A lysine sat amid the hydrophobic side chains of one strand of the target, a GIY-YIG domain-containing protein, placing a positive charge in a largely nonpolar patch. A 74-residue minibinder was modelled across that patch. All structures and binding changes described here were predicted by computation, and none was measured.

Target sequence: MAYVYIVECRDKTLYTGWTTDIERRVNQHNKGEGAKYTRARRPVVLKYFEEFDTNREAMKRECEIKKLSRQDKIKLFDYN

Starting binder: SRAARILRRAFPAMRRIVKRGTQPAARMSEAAVRRLLERRARRAERFLDPRARRLLRFLFRQVLAELRRRFAAQ

The predicted pose of the binder on its target:
């Protein structure tokens, strides 16, 4: 199982990534062991995720989501 | 899978509870919103295996973090 996810940083900016273990990855971000972007903007909180059968599908979806505007990303998790 | 569908529905539902419960017009305490979250999480938990329940508990903690941030901003 693989996941694409969006976290909200302390400064309200959004970071998109993919992982095989959501809990471990979010904890890594909050420990400062994740991405450079999130390290400077801790703490982060999970806002959205999608599950896929393969890493390749999650990576493809990550690329698609990264191209979305902030408003369109928010529609993924606050629209409903 | 069924577990994935349950979690994909439960997470936004819990986030909606926080969004609605933290609006000024709602006049709800943090504790009251937390109780609504617990009820929603327990409903989803009933249909999950142990591995999926661990993920649900993690998602619940994320929603609690959002709740605390929203009340701290008031």
């Amino acid at each position: 199982m693989a996941y694409v996810y969006i976290v909200e940083c302390r400064d309200k900016t959004l970071y998109t990534g993919w992982t095989t273990d959501i809990e471990r990855r979010v904890n890594q971000h909050n420990k400062g062991e994740g991405a450079k972007y999130t390290r400077a903007r801790r703490p982060v909180v999970l806002k959205y995720f999608e599950e896929f059968d393969t890493n390749r599908e999650a990576m493809k979806r990550e690329c698609e989501i990264k191209k979305l505007s902030r408003q369109d990303k928010i529609k993924l998790f606050d629209y409903n | 899978s069924r577990a994935a569908r349950i979690l994909r529905r439960a997470f936004p539902a819990m986030r909606r509870i926080v969004k609605r419960g933290t609006q000024p017009a709602a006049r709800m305490s943090e504790a009251a919103v937390r109780r609504l979250l617990e009820r929603r999480a327990r409903r989803a938990e009933r249909f999950l295996d142990p591995r999926a329940r661990r993920l649900l508990r993690f998602l619940f903690r994320q929603v609690l973090a959002e709740l605390r941030r929203r009340f701290a901003a008031q």

From binder helix 1, F11 lay against the target strand from L46 to F49, which included that lysine, K47, while R15 reached target F77 and D78. From binder helix 3, F58 rested on a target helix at I22, E23 and V26, Q62 hydrogen-bonded to the strand's backbone, and E66 paired with target K47. This design served as the first lead.

For the F11->Y/R54->K/R61->K variant, predicted affinity fell sharply relative to the current lead. Binder Y11 hydrogen-bonded to the backbone of target L46, a bond that binder Q62 lost, and the ring no longer covered target Y48 and F49. Neither lysine kept the salt bridge its arginine had made with target E23. Either the altered packing or the broken charge pairs could have caused the drop.

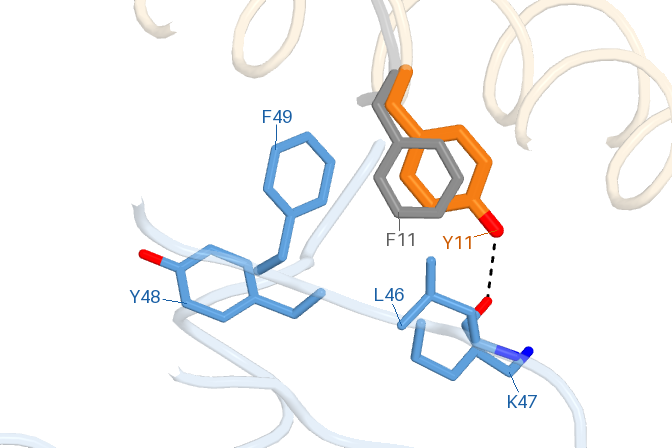
Binder F11->Y beside target L46 to F49, with the old side chain gray, the new one orange and target residues blue. Throughout, dashed lines are the polar contacts of just the one model drawn; the description keeps to bonds found in a majority of the models.

The calculation for Q62->D gave much weaker binding. Glutamine had both leaned on target L46 and bonded to its backbone, whereas aspartate only grazed target V45 and L46. A shorter, charged side chain with no hydrogen-bond donor probably suited this stretch of strand poorly.

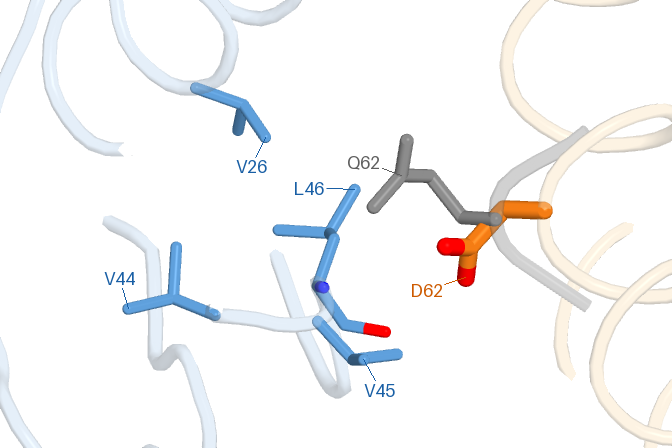
Binder Q62->D with target V26, V44, V45 and L46.

F11->G in the binder was expected to lower affinity greatly. Without the ring, position 11 lost its hold on target L46 through F49, and the binder shifted on the surface. The phenylalanine appeared to be an anchor, although glycine may also have loosened helix 1.

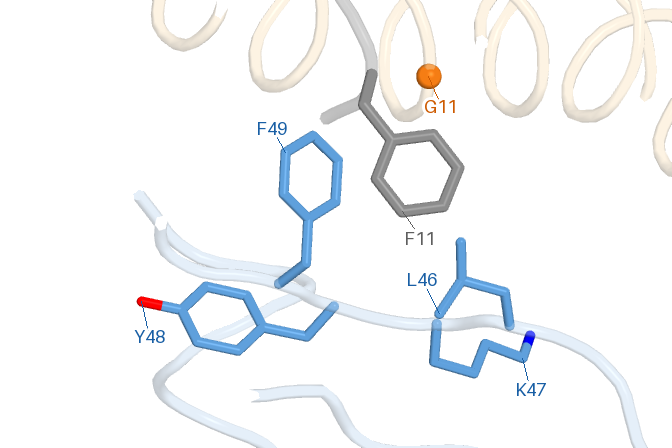
Binder F11->G with target L46, K47, Y48 and F49.

The R8->H/F58->I/R69->I variant was predicted to bind about as well as the current lead, which was retained. Binder H8 still lay against target F49, and I58 kept only target E23 of the phenylalanine's partners. Binder I69 met target P43 in place of the arginine's contacts with target E8, C9 and V45. The contacts did not explain why these losses cost so little.

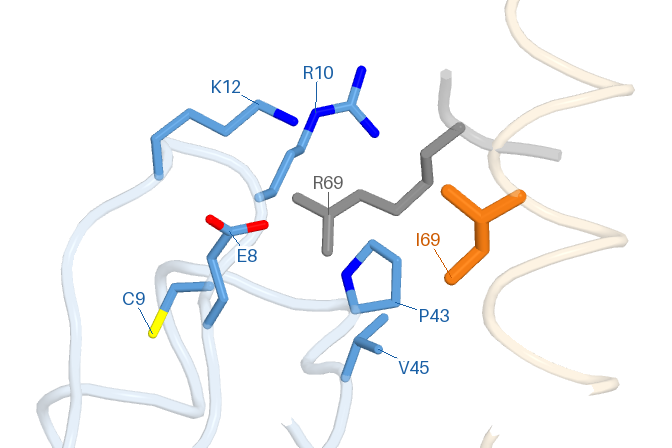
Binder R69->I with target E8, C9, P43 and V45.

For F58->I alone, modelled affinity fell steeply. The ring had spanned target I22, E23 and V26, and with isoleucine the binder could not be placed reliably. A smaller, branched side chain may have covered that helix less well. Yet the same mutation had been tolerated alongside R8->H/R69->I, so its effect seemed to depend on context.

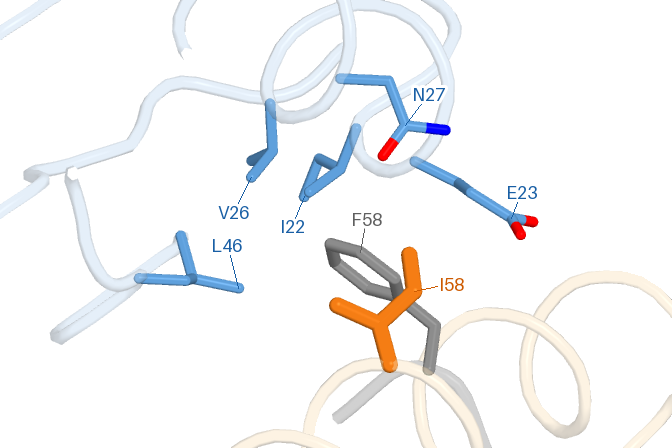
Binder F58->I with target I22, E23 and V26.

Much weaker binding was computed for S1->T/L7->I/E66->R. At the binder's N-terminus, T1 hydrogen-bonded to target E51 and I7 settled on target F49, where the old residues had made only glancing contact. Binder R66, however, lost the salt bridge to target K47. Reversing the charge opposite a lysine was a plausible cause, though it was not tested alone.

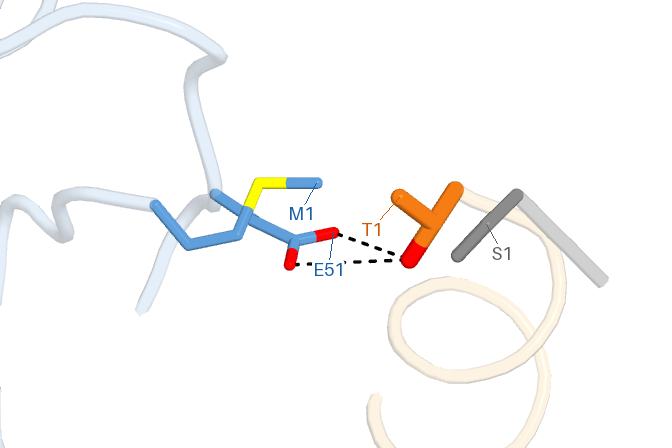
Binder S1->T with target M1 and E51.

R15->K in the binder was expected to lower affinity. Arginine had formed a salt bridge with target D78 and a hydrogen bond to the backbone of target F77. Lysine bonded instead to the backbone of target K47, and binder Q62 let go of target L46. Positive charge alone was apparently no substitute for arginine's reach and broad hydrogen-bonding tip.

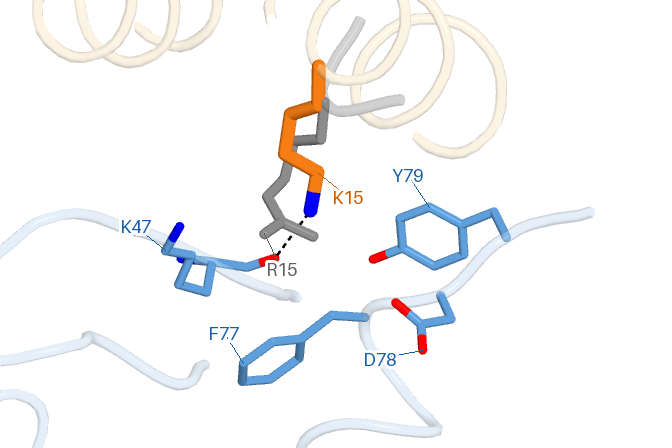
Binder R15->K with target K47, F77, D78 and Y79.

The S1->K/R8->I/Q62->W variant bound far worse in the prediction. No dependable model of the complex emerged, so its contacts could not be read. Tryptophan may have been too bulky for the place where binder Q62 met target L46, but the mutations near target E51 and F49 could have contributed.

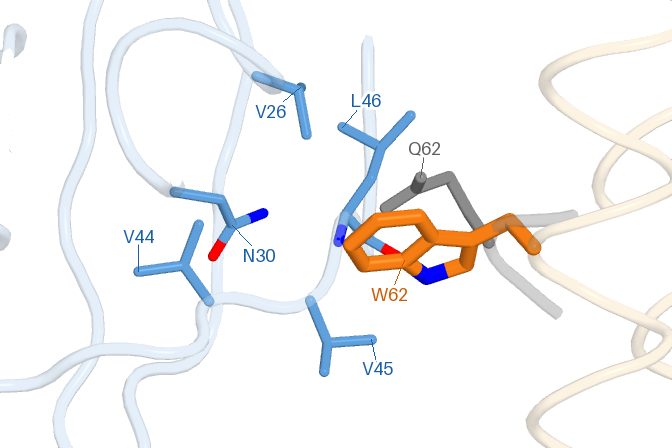
Binder Q62->W with target V26, N30, V45 and L46.

For the L59->Y variant, computed affinity dropped far below that of the current lead. This helix 3 leucine had rested on target F49. Tyrosine moved onto target L46, and binder F11 lost contact with target K47 and Y48, suggesting that the larger ring disturbed the packing around it.

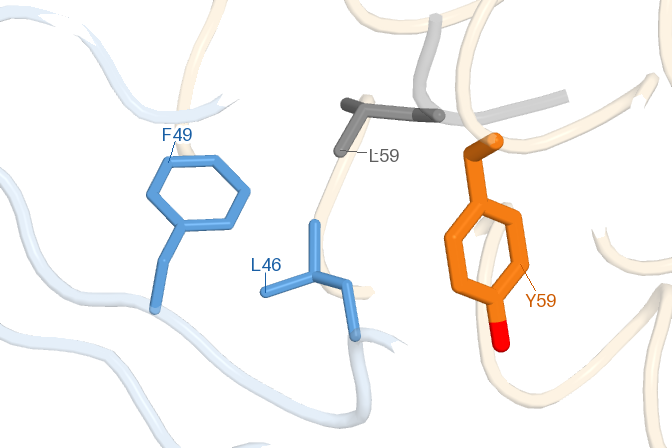
Binder L59->Y with target L46 and F49.

The calculation for A4->G gave tighter binding, and this variant became the current lead. Position 4, early in helix 1, only brushed target E51 both before and after, but binder S1 gained hydrogen bonds to that glutamate. Removing a methyl group may have let the N-terminus settle closer.

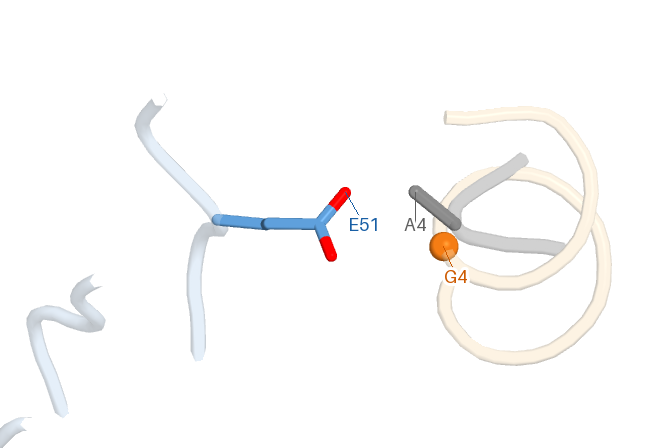
Binder A4->G with target E51.

F11->W/R16->L/E66->K, made in the new lead, was expected to lower affinity greatly. Binder W11 still covered the target strand, but L16 lost the arginine's hydrogen bond to the backbone of target N80, and K66 gave up the salt bridge to target K47. A positive residue at 66 had again accompanied a large loss, though again in company with other mutations.

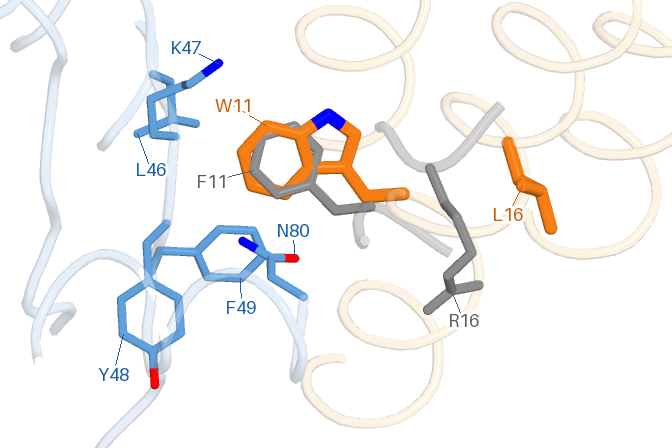
Binder F11->W/R16->L with target L46 to F49 and N80.

The F58->R variant was predicted to bind far worse. As with isoleucine alone, the binder found no trustworthy position on the target. A flexible, charged side chain was probably a poor replacement for a ring against target I22 and V26, even with the acidic target E23 nearby.

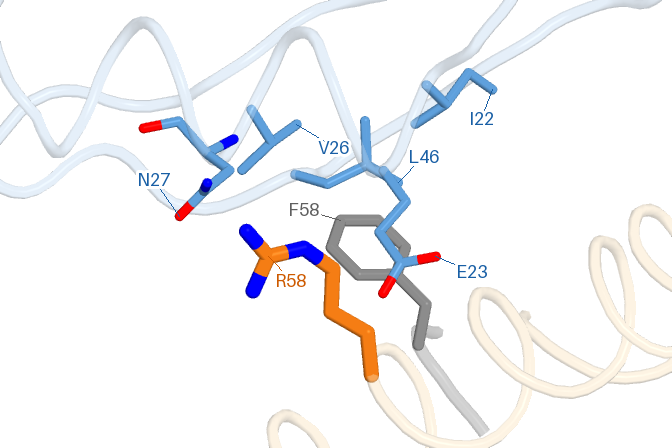
Binder F58->R with target I22, E23 and V26.

For the V63->A variant, predicted affinity rose, and the mutation joined A4->G in the current lead. Neither residue at this helix 3 position made lasting contact with the target, and binder S1 lost its backbone hydrogen bond to target E51, so the contacts did not explain the gain. Alanine's greater preference for helices was one possible reason.

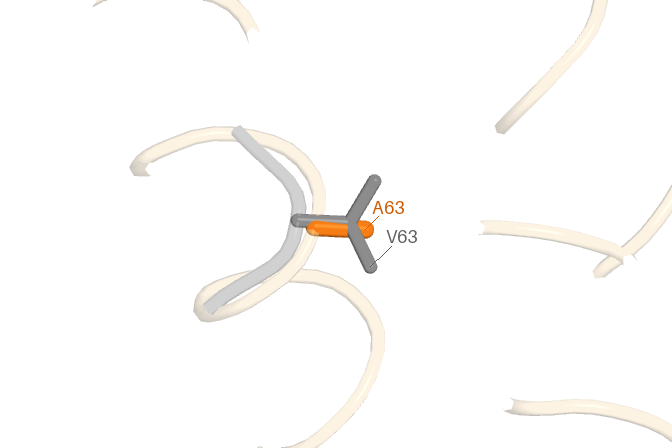
Binder V63->A, with no target residue near enough to draw.

Weaker binding was computed for R15->M. Methionine lay against target K47 and Y79 and removed a positive charge from beside that lysine, but it gave up the salt bridge to target D78 and the bond to the backbone of target F77. Taken with R15->K, this suggested that those polar contacts outweighed the repulsion.

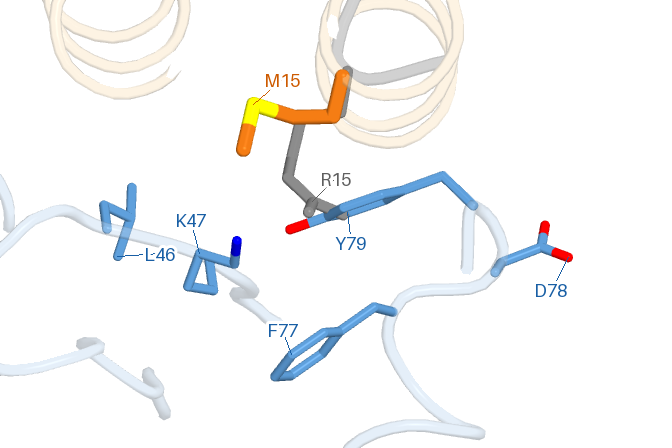
Binder R15->M with target K47, F77, D78 and Y79.

R69->Q in the binder was expected to leave affinity roughly intact, and the current lead stayed as it was. Arginine had paired with target E8, bonded to the backbone of target P43 and rested on target V45, while glutamine only skimmed E8 and V45. These contacts, late in helix 3, seemed to add little, perhaps because water competed for the polar groups.

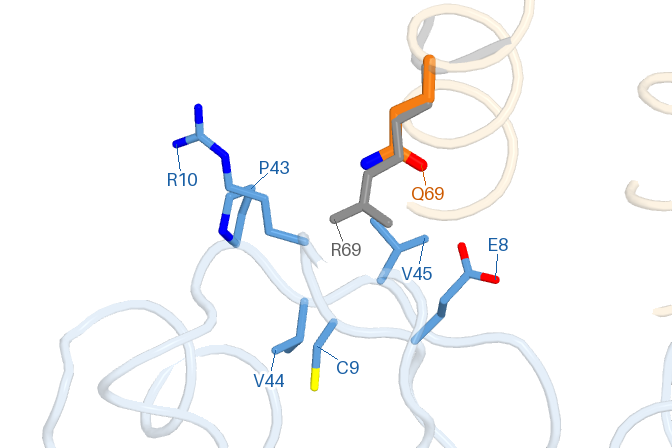
Binder R69->Q with target E8, P43 and V45.

The R8->I/P12->Q/R69->Q variant bound better in the prediction and became the current lead. Binder I8 kept the arginine's contact with target F49 and added target E50, and binder S1 regained its backbone bond to target E51. Binder Q12, which just reached target Y79, replaced a proline that may have strained helix 1. Since R69->Q alone had been about neutral, the helix 1 mutations were the likelier source of the gain, but neither was isolated.

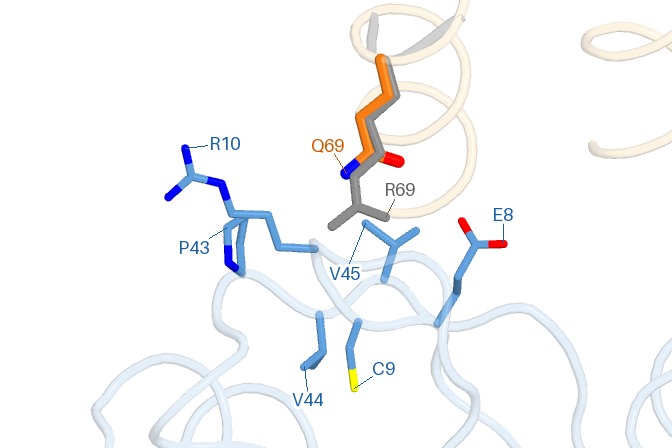
Binder R69->Q with target E8 to R10 and P43 to V45.

That variant was the best overall. It carried A4->G/R8->I/P12->Q/V63->A/R69->Q, had a confidently modelled interface, and was predicted to bind far better than the starting design.

Final binder: SRAGRILIRAFQAMRRIVKRGTQPAARMSEAAVRRLLERRARRAERFLDPRARRLLRFLFRQALAELRQRFAAQ

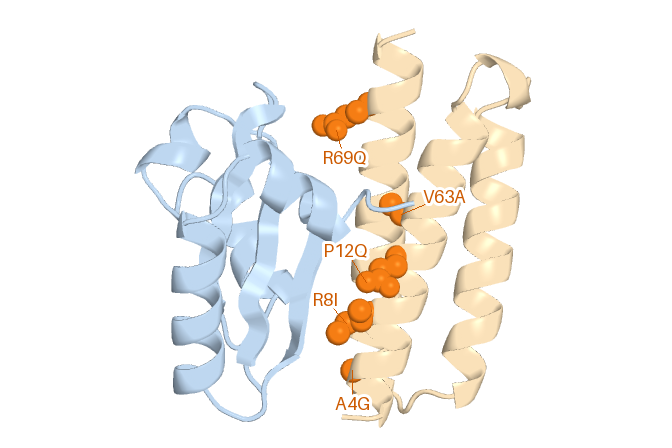
The final complex, with the target pale blue, the binder pale orange and side chains that differ from the start as orange spheres.

The predictions favored a binder with a hydrophobic center: phenylalanine at 11 on target L46, K47 and F49, phenylalanine at 58 on target I22, E23 and V26, and leucine at 59 on target F49. Around it they favored glutamine at 62 for the backbone of target L46 and arginine at 15 for target F77 and D78. Glutamate at 66 opposite target K47, arginines at 54 and 61 opposite target E23, and isoleucine at 8 also belonged to the best design, although they were tested only in combination.

The predicted gains came from outside that center, with small residues at binder positions 4 and 63 and a revised helix 1, while position 69 did not need its salt bridge. The changes the predictions advised against were removing the ring at 11 or 58, enlarging 59 to tyrosine, shortening 62 to aspartate, trading the arginine at 15 for lysine or methionine and, less certainly, putting a positive charge at 66 beside target K47.